# Interface edits in a minibinder against a bacterial beta-ketoacyl synthase-like N-terminal domain-containing protein

Target sequence: MDGQFSLLGWSAFAAGLESPDDWLAWARQPTLPDGLATPALAEMPAMQRRRLEPLGRMALQVAWRCQPEAAPGLPMVFASRHGDVARTYEMLAGLARGEPLSPTHFGLSTHNAIAAQYSIARGLTDNYLAVSGGVESPEAAVTEALALLADGAPEVLVVLYDGPTPEPYAEYRDEPEAAWAWAWRIGAPCDDAPRLSLGPCAGAPAAAATPLPHGLDVLRFALAGEGTLVSPSGTRGWRRHA

Starting binder sequence: MRRRFYFRRYGRHQQRFLLRLLRPFFRKNPLSERQRRKVKRLVRLLIYYNYRPFDGSFFRRPFRIF

Computed backbone of the complex, before any changes:
Amino acid sequence: MDGQFSLLGWSAFAAGLESPDDWLAWARQPTLPDGLATPALAEMPAMQRRRLEPLGRMALQVAWRCQPEAAPGLPMVFASRHGDVARTYEMLAGLARGEPLSPTHFGLSTHNAIAAQYSIARGLTDNYLAVSGGVESPEAAVTEALALLADGAPEVLVVLYDGPTPEPYAEYRDEPEAAWAWAWRIGAPCDDAPRLSLGPCAGAPAAAATPLPHGLDVLRFALAGEGTLVSPSGTRGWRRHA
Amino acid sequence: MRRRFYFRRYGRHQQRFLLRLLRPFFRKNPLSERQRRKVKRLVRLLIYYNYRPFDGSFFRRPFRIF
């Protein structure tokens, strides 16, 4: 049936939106974030931090804020439609210009590179996943997190991040775009934290006229939603419980 | 063996996206057939390593495919 969980903690970042109060106000009157901002990520050593593009810095910043102390046994799921696509594009463009390719540059350009850098920087040895479900990456990530909870994990860190598709690939844009990231700590349902569920849904999705990337609409729903949020495919549904 | 890596395959959307990048990339960058093959192989390596650990051992050997 539906997999239930509690939202034990969260953090989010986008241009103009950083504090929890910023995001709670945003959830009541949501707007599409505009522009790119780079968070400080002062928790991460500067030498490691310099390797991150802005999207990676956003993802790690929300992960670090959501998990301020390293916690053994906290598995992680990182998800994004396309990963750090700006970095991937620059690597392809460099190859077209005849520039050499290094193992370091390649390793920073894979979809799982952001997750790997977080794991290394925090000294974590727990399992982690990097996934993509396209516009349904939030549903894919939480589905994996629910399976990890069912397998006995006490909590799971879930990190979603995404940014605009580079202009040469504009024809492949499949939703409104912004640069954003959020992280959730989720665990078994409890009375002390919001309870949500994700499960199969046989309803029609809302019209595709929402002005938000789906990942931000999922965040808005978790913070202030009512009823059911139907996934873009119409096959999954999010619910809040009393 | 450095980390316990729980490998799961979710990458069909990302694989399709990476393969779709090739057509507009080649349109914007007129390349020889040899260079096109190098770009296609790089995209295949990206697809392979998107969901696997990368330790750089592949690149310590000569790049005969590039």

The target site combines a largely hydrophobic helical surface (Met91, Leu92, Leu95, Phe106), a strand (Tyr128 to Ser132) and loop residues including His82 and His111. The 66-residue binder meets it with a strand, two helices and loops. All residues numbered above 66 belong to the target. Structures and binding outcomes are computed predictions, not measurements.

## 1. p.His13Thr and p.Phe54Leu

Binder His13, in the first helix, rests against target Gly133 and Gly134; loop residue Phe54 contacts Pro103, Phe106 and Gly107. Against the starting design, this variant likely ties on predicted binding and is set aside. Thr13 makes little contact, while Leu54 shifts to Asn112, Ala113 and Ala116, perhaps compensating.

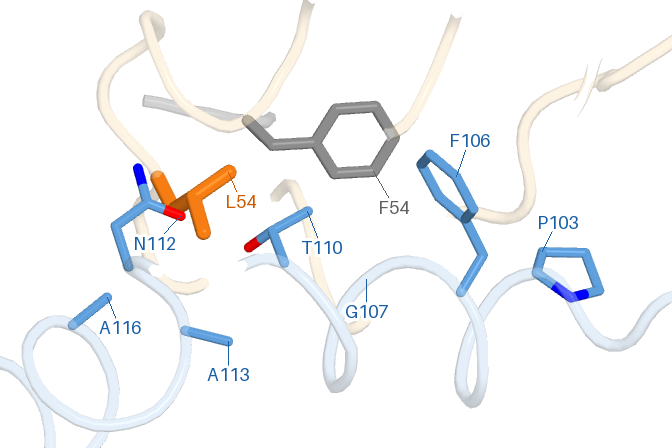
p.Phe54Leu near target Phe106 and Ala116, with the old side chain gray, the new one orange and target residues blue. These views use one predicted model apiece and draw its polar contacts as dashes; the text goes by what most predictions agree on, which may be fewer bonds.

## 2. p.Leu42Lys, p.Tyr51Asn and p.Phe54Ile

In the binder's second helix, Leu42 contacts target Met91, Leu92, Leu95 and Phe106, and Tyr51 contacts Ala130 and Val131. Phe54 also meets Phe106. As modelled, the variant may well bind less tightly than the start. No reliable pose emerges, but placing a charge among hydrophobic residues is a plausible cost.

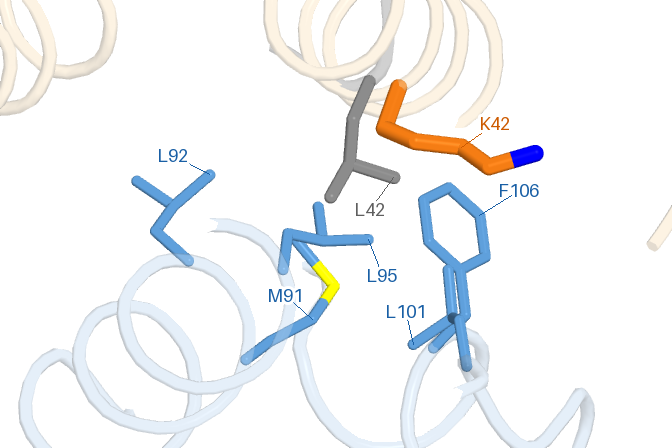
p.Leu42Lys among target Met91, Leu92, Leu95 and Phe106.

## 3. p.Arg8Leu and p.Leu42Lys

Binder strand residue Arg8 forms a salt bridge with target Glu144, and Leu42 covers the hydrophobic surface. The variant probably binds worse, by prediction. Its placement is uncertain, though both Lys42 variants faring worse casts suspicion on the lysine.

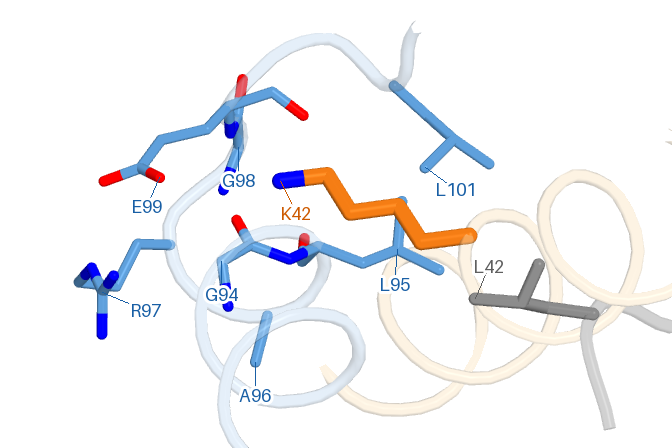
p.Leu42Lys overlaid on the earlier design's pose, near target Leu95 and Leu101.

## 4. p.Tyr10Phe and p.Val39Tyr

Binder loop residue Tyr10 touches target Val131 and hydrogen-bonds to Glu144; Val39, in the second helix, touches Leu95. Were the binder to take on both edits, weaker binding would be expected. The contacts are unresolved, but the missing hydroxyl at 10 or added bulk at 39 could be responsible.

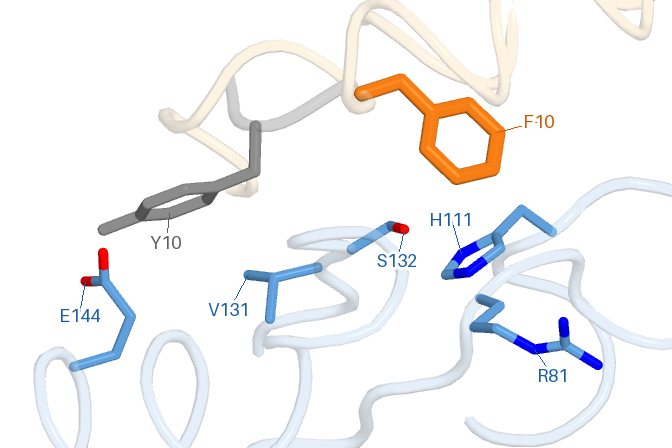
p.Tyr10Phe beside target Val131 and Glu144.

## 5. p.His13Tyr and p.Phe25Tyr

In the binder's first helix, His13 faces target Gly133 and Gly134, and Phe25 faces Leu92, Ala93 and Ala96. Against the start, the pair likely loses on predicted binding. No dependable pose results; a hydroxyl at 25 may suit its nonpolar surroundings poorly.

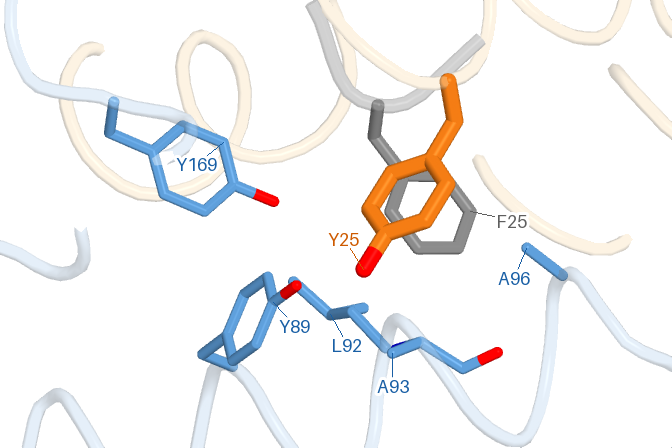
p.Phe25Tyr beside target Leu92, Ala93 and Ala96.

## 6. p.Arg8Phe, p.Pro24Ala and p.Asn50Ser

Binder Arg8 pairs with target Glu144, first-helix Pro24 touches Tyr169 and Tyr172, and second-helix Asn50 hydrogen-bonds to His111 and Asn112. As modelled, the variant may well bind as tightly as the start, and it is not kept. Phe8 finds no steady partner and Ser50 only grazes the target. A new salt bridge from binder Arg27 to Glu171 may offset these losses.

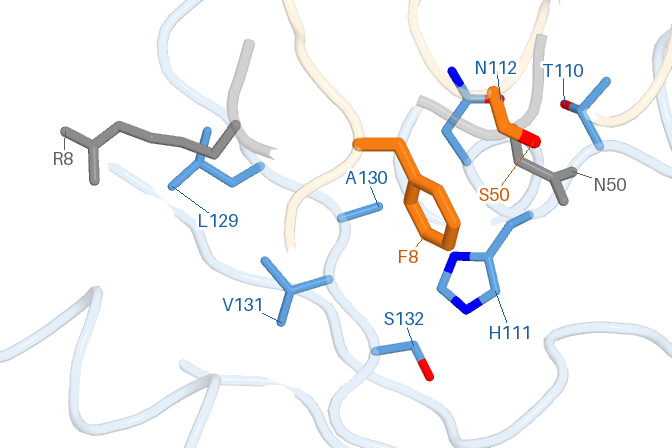
p.Asn50Ser and p.Arg8Phe near target His111, Asn112 and Ala130.

## 7. p.Arg3Ser and p.Phe25Val

Binder loop residue Arg3 touches target Ile120 and hydrogen-bonds to Ser119 and Leu124, while Phe25 covers Leu92, Ala93 and Ala96. Predicted binding is probably worse. The pose is uncertain, but both shorter side chains may fail to reach these partners.

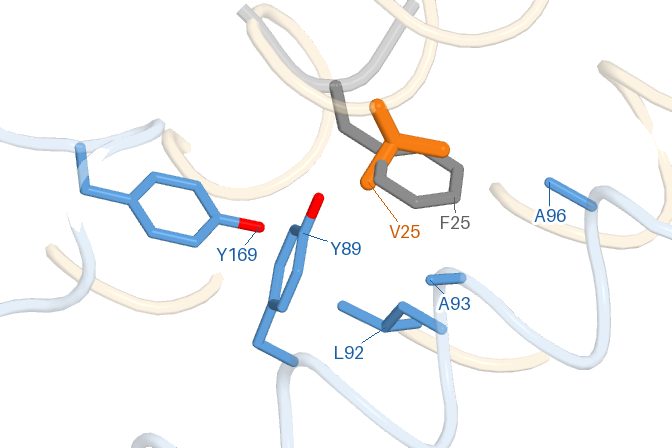
p.Phe25Val near target Leu92, Ala93 and Ala96.

## 8. p.His13Phe and p.Phe59His

Binder His13 lies on target Gly133 and Gly134, and loop residue Phe59 on Leu101, Pro103 and Phe106. Adopting both edits is predicted to improve binding, making this the best design so far. Phe13 keeps the glycine contacts, while His59 has no stable partner. A phenyl ring may cover the glycine backbone better, although the contacts do not explain the gain.

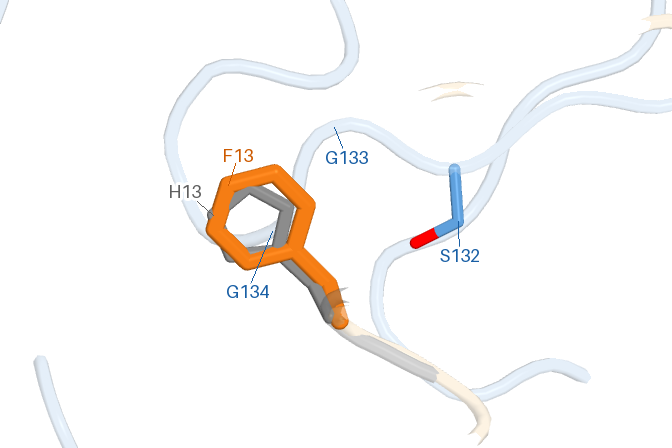
p.His13Phe beside target Ser132, Gly133 and Gly134.

## 9. p.Arg20Met, p.Arg52His and p.Phe54Ile

Binder first-helix Arg20 contacts target Tyr172, loop residue Arg52 brushes Asn112, and Phe54 contacts Pro103, Phe106 and Gly107. Against the best design so far, the variant likely loses heavily on predicted binding. Without a reliable pose the cause is unclear, though both Ile54 variants fare worse.

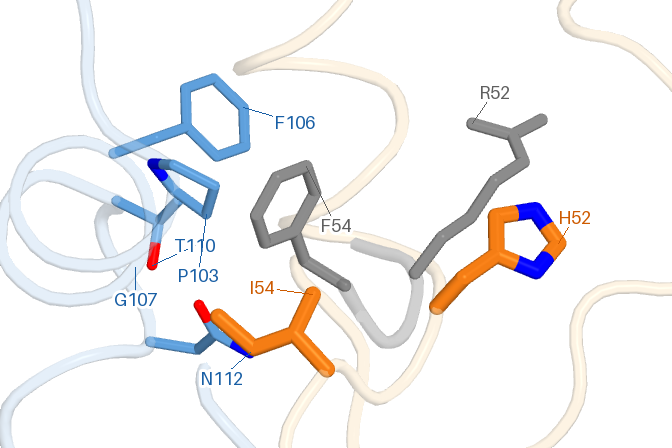
p.Phe54Ile and p.Arg52His near target Phe106 and Asn112.

## 10. p.Asn29His and p.Leu46Ala

Binder loop residue Asn29 touches target Ala96; second-helix Leu46 sits against Met91, Phe106 and Thr110. As modelled, the variant may well bind far less tightly than the best design so far. Its contacts are unresolved, but alanine could leave a hydrophobic cavity.

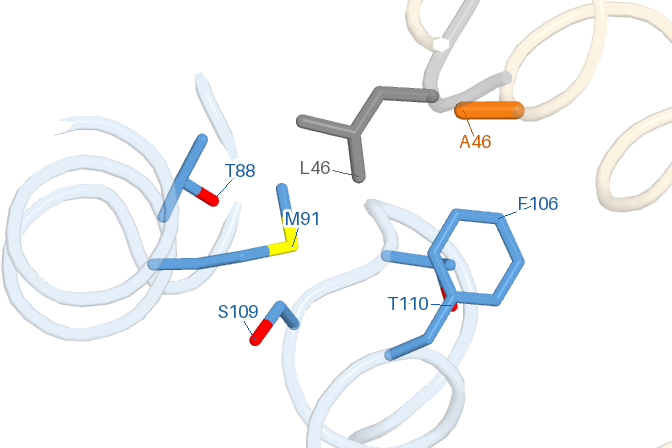
p.Leu46Ala among target Met91, Phe106 and Thr110.

## 11. p.Arg8Phe and p.Lys38Gln

Binder Arg8 now only grazes target Leu129, and second-helix Lys38 scarcely reaches Leu95. The variant probably binds better, by prediction, and both edits carry forward. Phe8 lies against His111, Ala130 and Ser132, and Gln38 against Leu95. The added packing may explain the gain, though Phe8 lacks it in variant 6, suggesting that context matters.

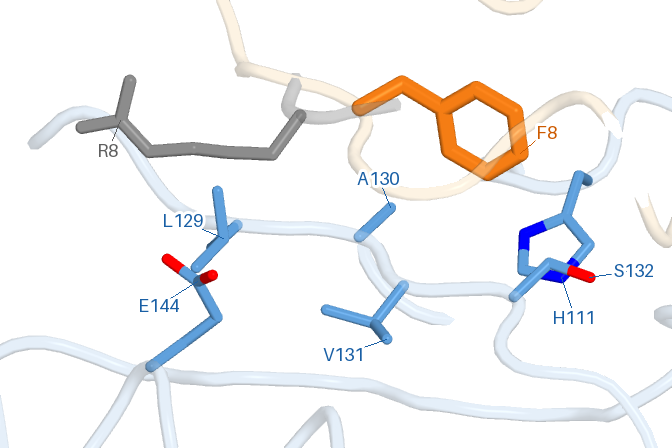
p.Arg8Phe near target His111, Ala130 and Ser132.

## 12. p.Lys28Tyr and p.Leu46Ser

Binder first-helix Lys28 touches target Pro168, and Leu46 contacts Met91, Phe106, Ser109 and Thr110. With both edits, a large loss of binding would be expected. No trustworthy pose emerges; small, polar serine is plausibly a poor substitute for leucine here.

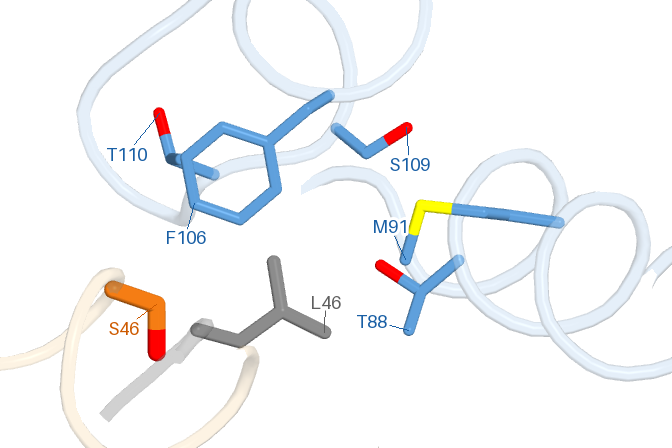
p.Leu46Ser among target Met91, Phe106 and Ser109.

## 13. p.Gly11Ala and p.Leu46Ile

Binder first-helix Gly11 lightly touches target Ser132, while Leu46 sits by Met91 and Phe106. Against the best design so far, the pair likely loses by a wide margin on predicted binding. The geometry is uncertain: a methyl at 11 may crowd the target strand, or beta-branched isoleucine may fit less well.

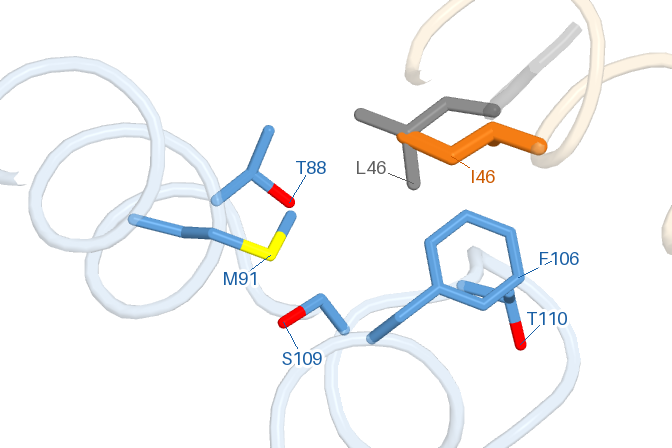
p.Leu46Ile among target Met91, Phe106 and Thr110.

## 14. p.Arg4Gln, p.Leu21Trp and p.Phe66Leu

In the binder's terminal loops, Arg4 touches target Thr125 and Phe66 touches Leu95 and Leu101. First-helix Leu21 contacts Tyr89 and Tyr169. As modelled, the variant may well bind far less tightly. It has no dependable pose; tryptophan may be too large, but its effect is not isolated.

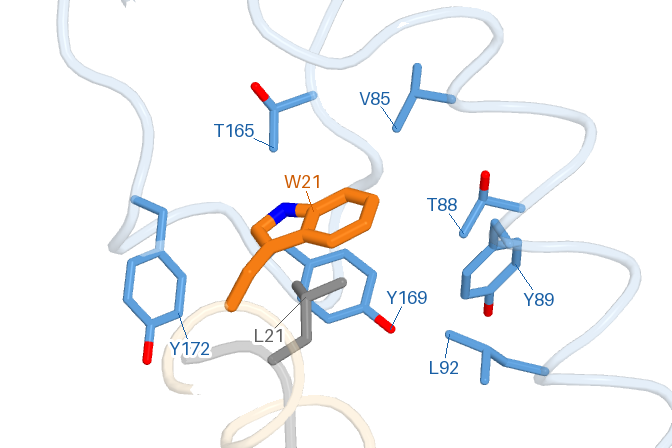
p.Leu21Trp near target Tyr89, Leu92 and Tyr169.

## 15. p.Phe5Arg, p.Gln14Tyr and p.Asn50Ser

The backbone of binder strand residue Phe5 hydrogen-bonds to target Asn127. First-helix Gln14 contacts His82, His111 and Ser132, and Asn50 now just brushes His111. Predicted binding is probably better, and all three edits carry forward. Arg5 adds a backbone hydrogen bond with Tyr128, Tyr14 keeps the glutamine's partners, and Ser50 bonds to the His111 backbone. Extended strand pairing and an aromatic ring beside the histidines may both contribute.

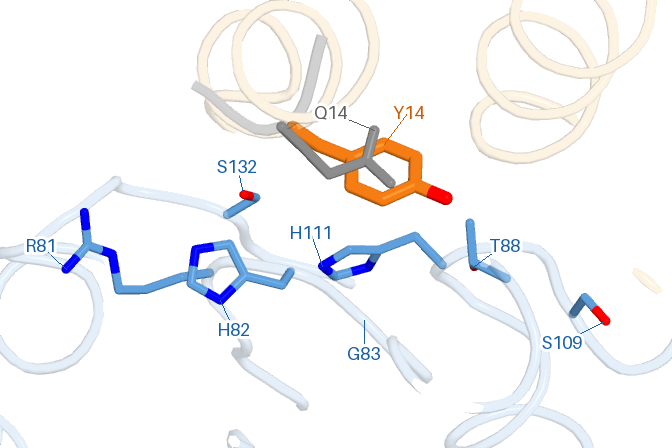
p.Gln14Tyr near target His82, His111 and Ser132.

## 16. p.Pro24Ala, p.Val39Ala and p.Leu46Ile

Binder Pro24 touches target Pro168, Val39 touches Leu95, and Leu46 contacts Met91, Phe106, Ser109 and Thr110. Were the binder to take on these edits, predicted binding would weaken. Ala24 moves to Tyr169, Ala39 hardly reaches Leu95, and Ile46 contacts only Thr88 and Phe106. Thinner hydrophobic packing is a likely reason.

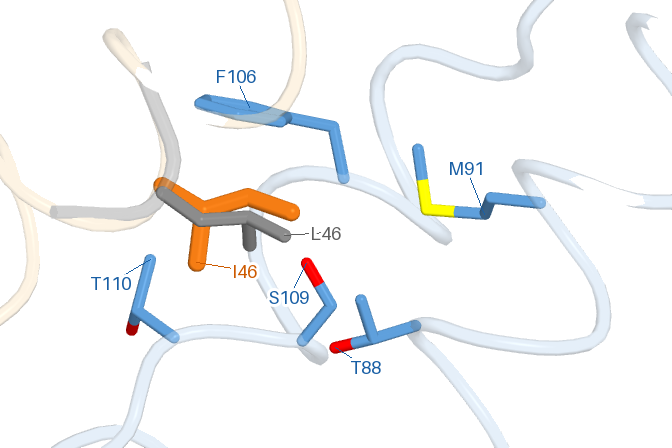
p.Leu46Ile near target Thr88, Met91 and Phe106.

## 17. p.Phe7Glu and p.Arg60Pro

Binder strand residue Phe7 pairs through its backbone with target Tyr128 and Ala130 and touches Leu129; loop residue Arg60 touches Pro103. Against the best design so far, the variant likely ties on predicted binding and is not kept. Pro60 meets Phe106, and Glu7 preserves the strand contacts, probably because backbone pairing tolerates different side chains.

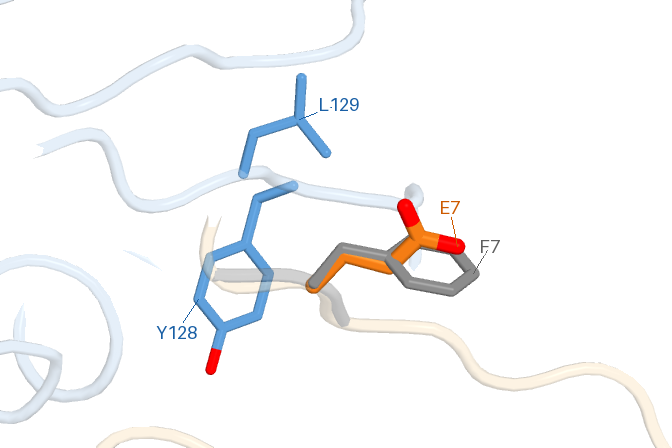
p.Phe7Glu beside target Tyr128 and Leu129.

## 18. p.Phe7Glu, p.Leu46Ile and p.Phe63Leu

Binder Phe7 lines the target strand, Leu46 sits by Met91 and Phe106, and loop residue Phe63 covers Leu101, Pro103 and Phe106. As modelled, the variant may well bind as tightly as the best design so far, which stays unchanged. Glu7 and Leu63 retain the earlier partners, and Ile46 keeps Met91 and Phe106. Isoleucine thus seems tolerable in some settings, so its companion edits may account for the losses in variants 13 and 16.

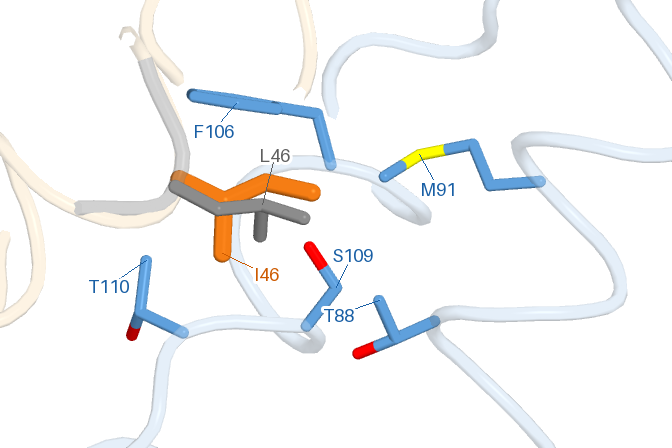
p.Leu46Ile beside target Met91 and Phe106.

## The overall best design

Variant 15 is best overall and is predicted to bind far better than the start, with a confidently modelled interface. It carries p.Phe5Arg, p.Arg8Phe, p.His13Phe, p.Gln14Tyr, p.Lys38Gln, p.Asn50Ser and p.Phe59His.

Final binder sequence: MRRRRYFFRYGRFYQRFLLRLLRPFFRKNPLSERQRRQVKRLVRLLIYYSYRPFDGSFHRRPFRIF

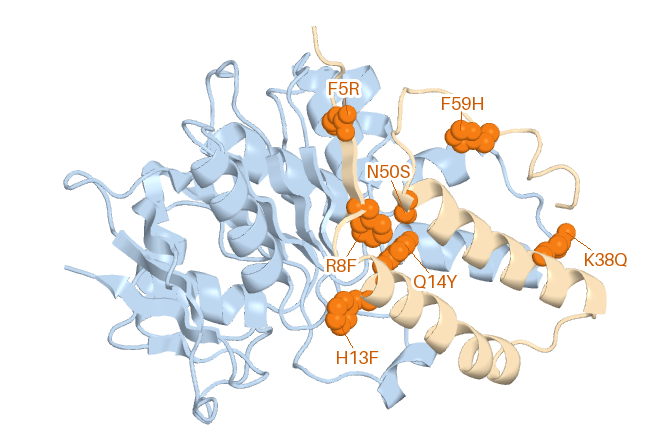
The final complex, with the target pale blue, the binder pale orange and side chains that differ from the start as orange spheres.

## What the target wants from a binder

The predictions favor a binder strand whose positions 5, 7 and 9 pair through the backbone with target Tyr128, Ala130 and Ser132, with side-chain freedom at 7. Nearby, they favor phenylalanine at 8 and 13 and tyrosine at 14, although each arrives with other edits. Binder Arg9 and Tyr10 supply polar partners for target Glu144.

On the target's helical surface, the predictions favor keeping hydrophobic binder residues Leu21, Phe25, Val39, Leu42 and Leu46, with loop phenylalanines covering the region around Pro103. Judging from combined edits, the changes to avoid are lysine at 42, small or polar residues at 46, resized side chains at 21, 25 or 39, isoleucine at 54, and loss of Gly11 or the Tyr10 hydroxyl.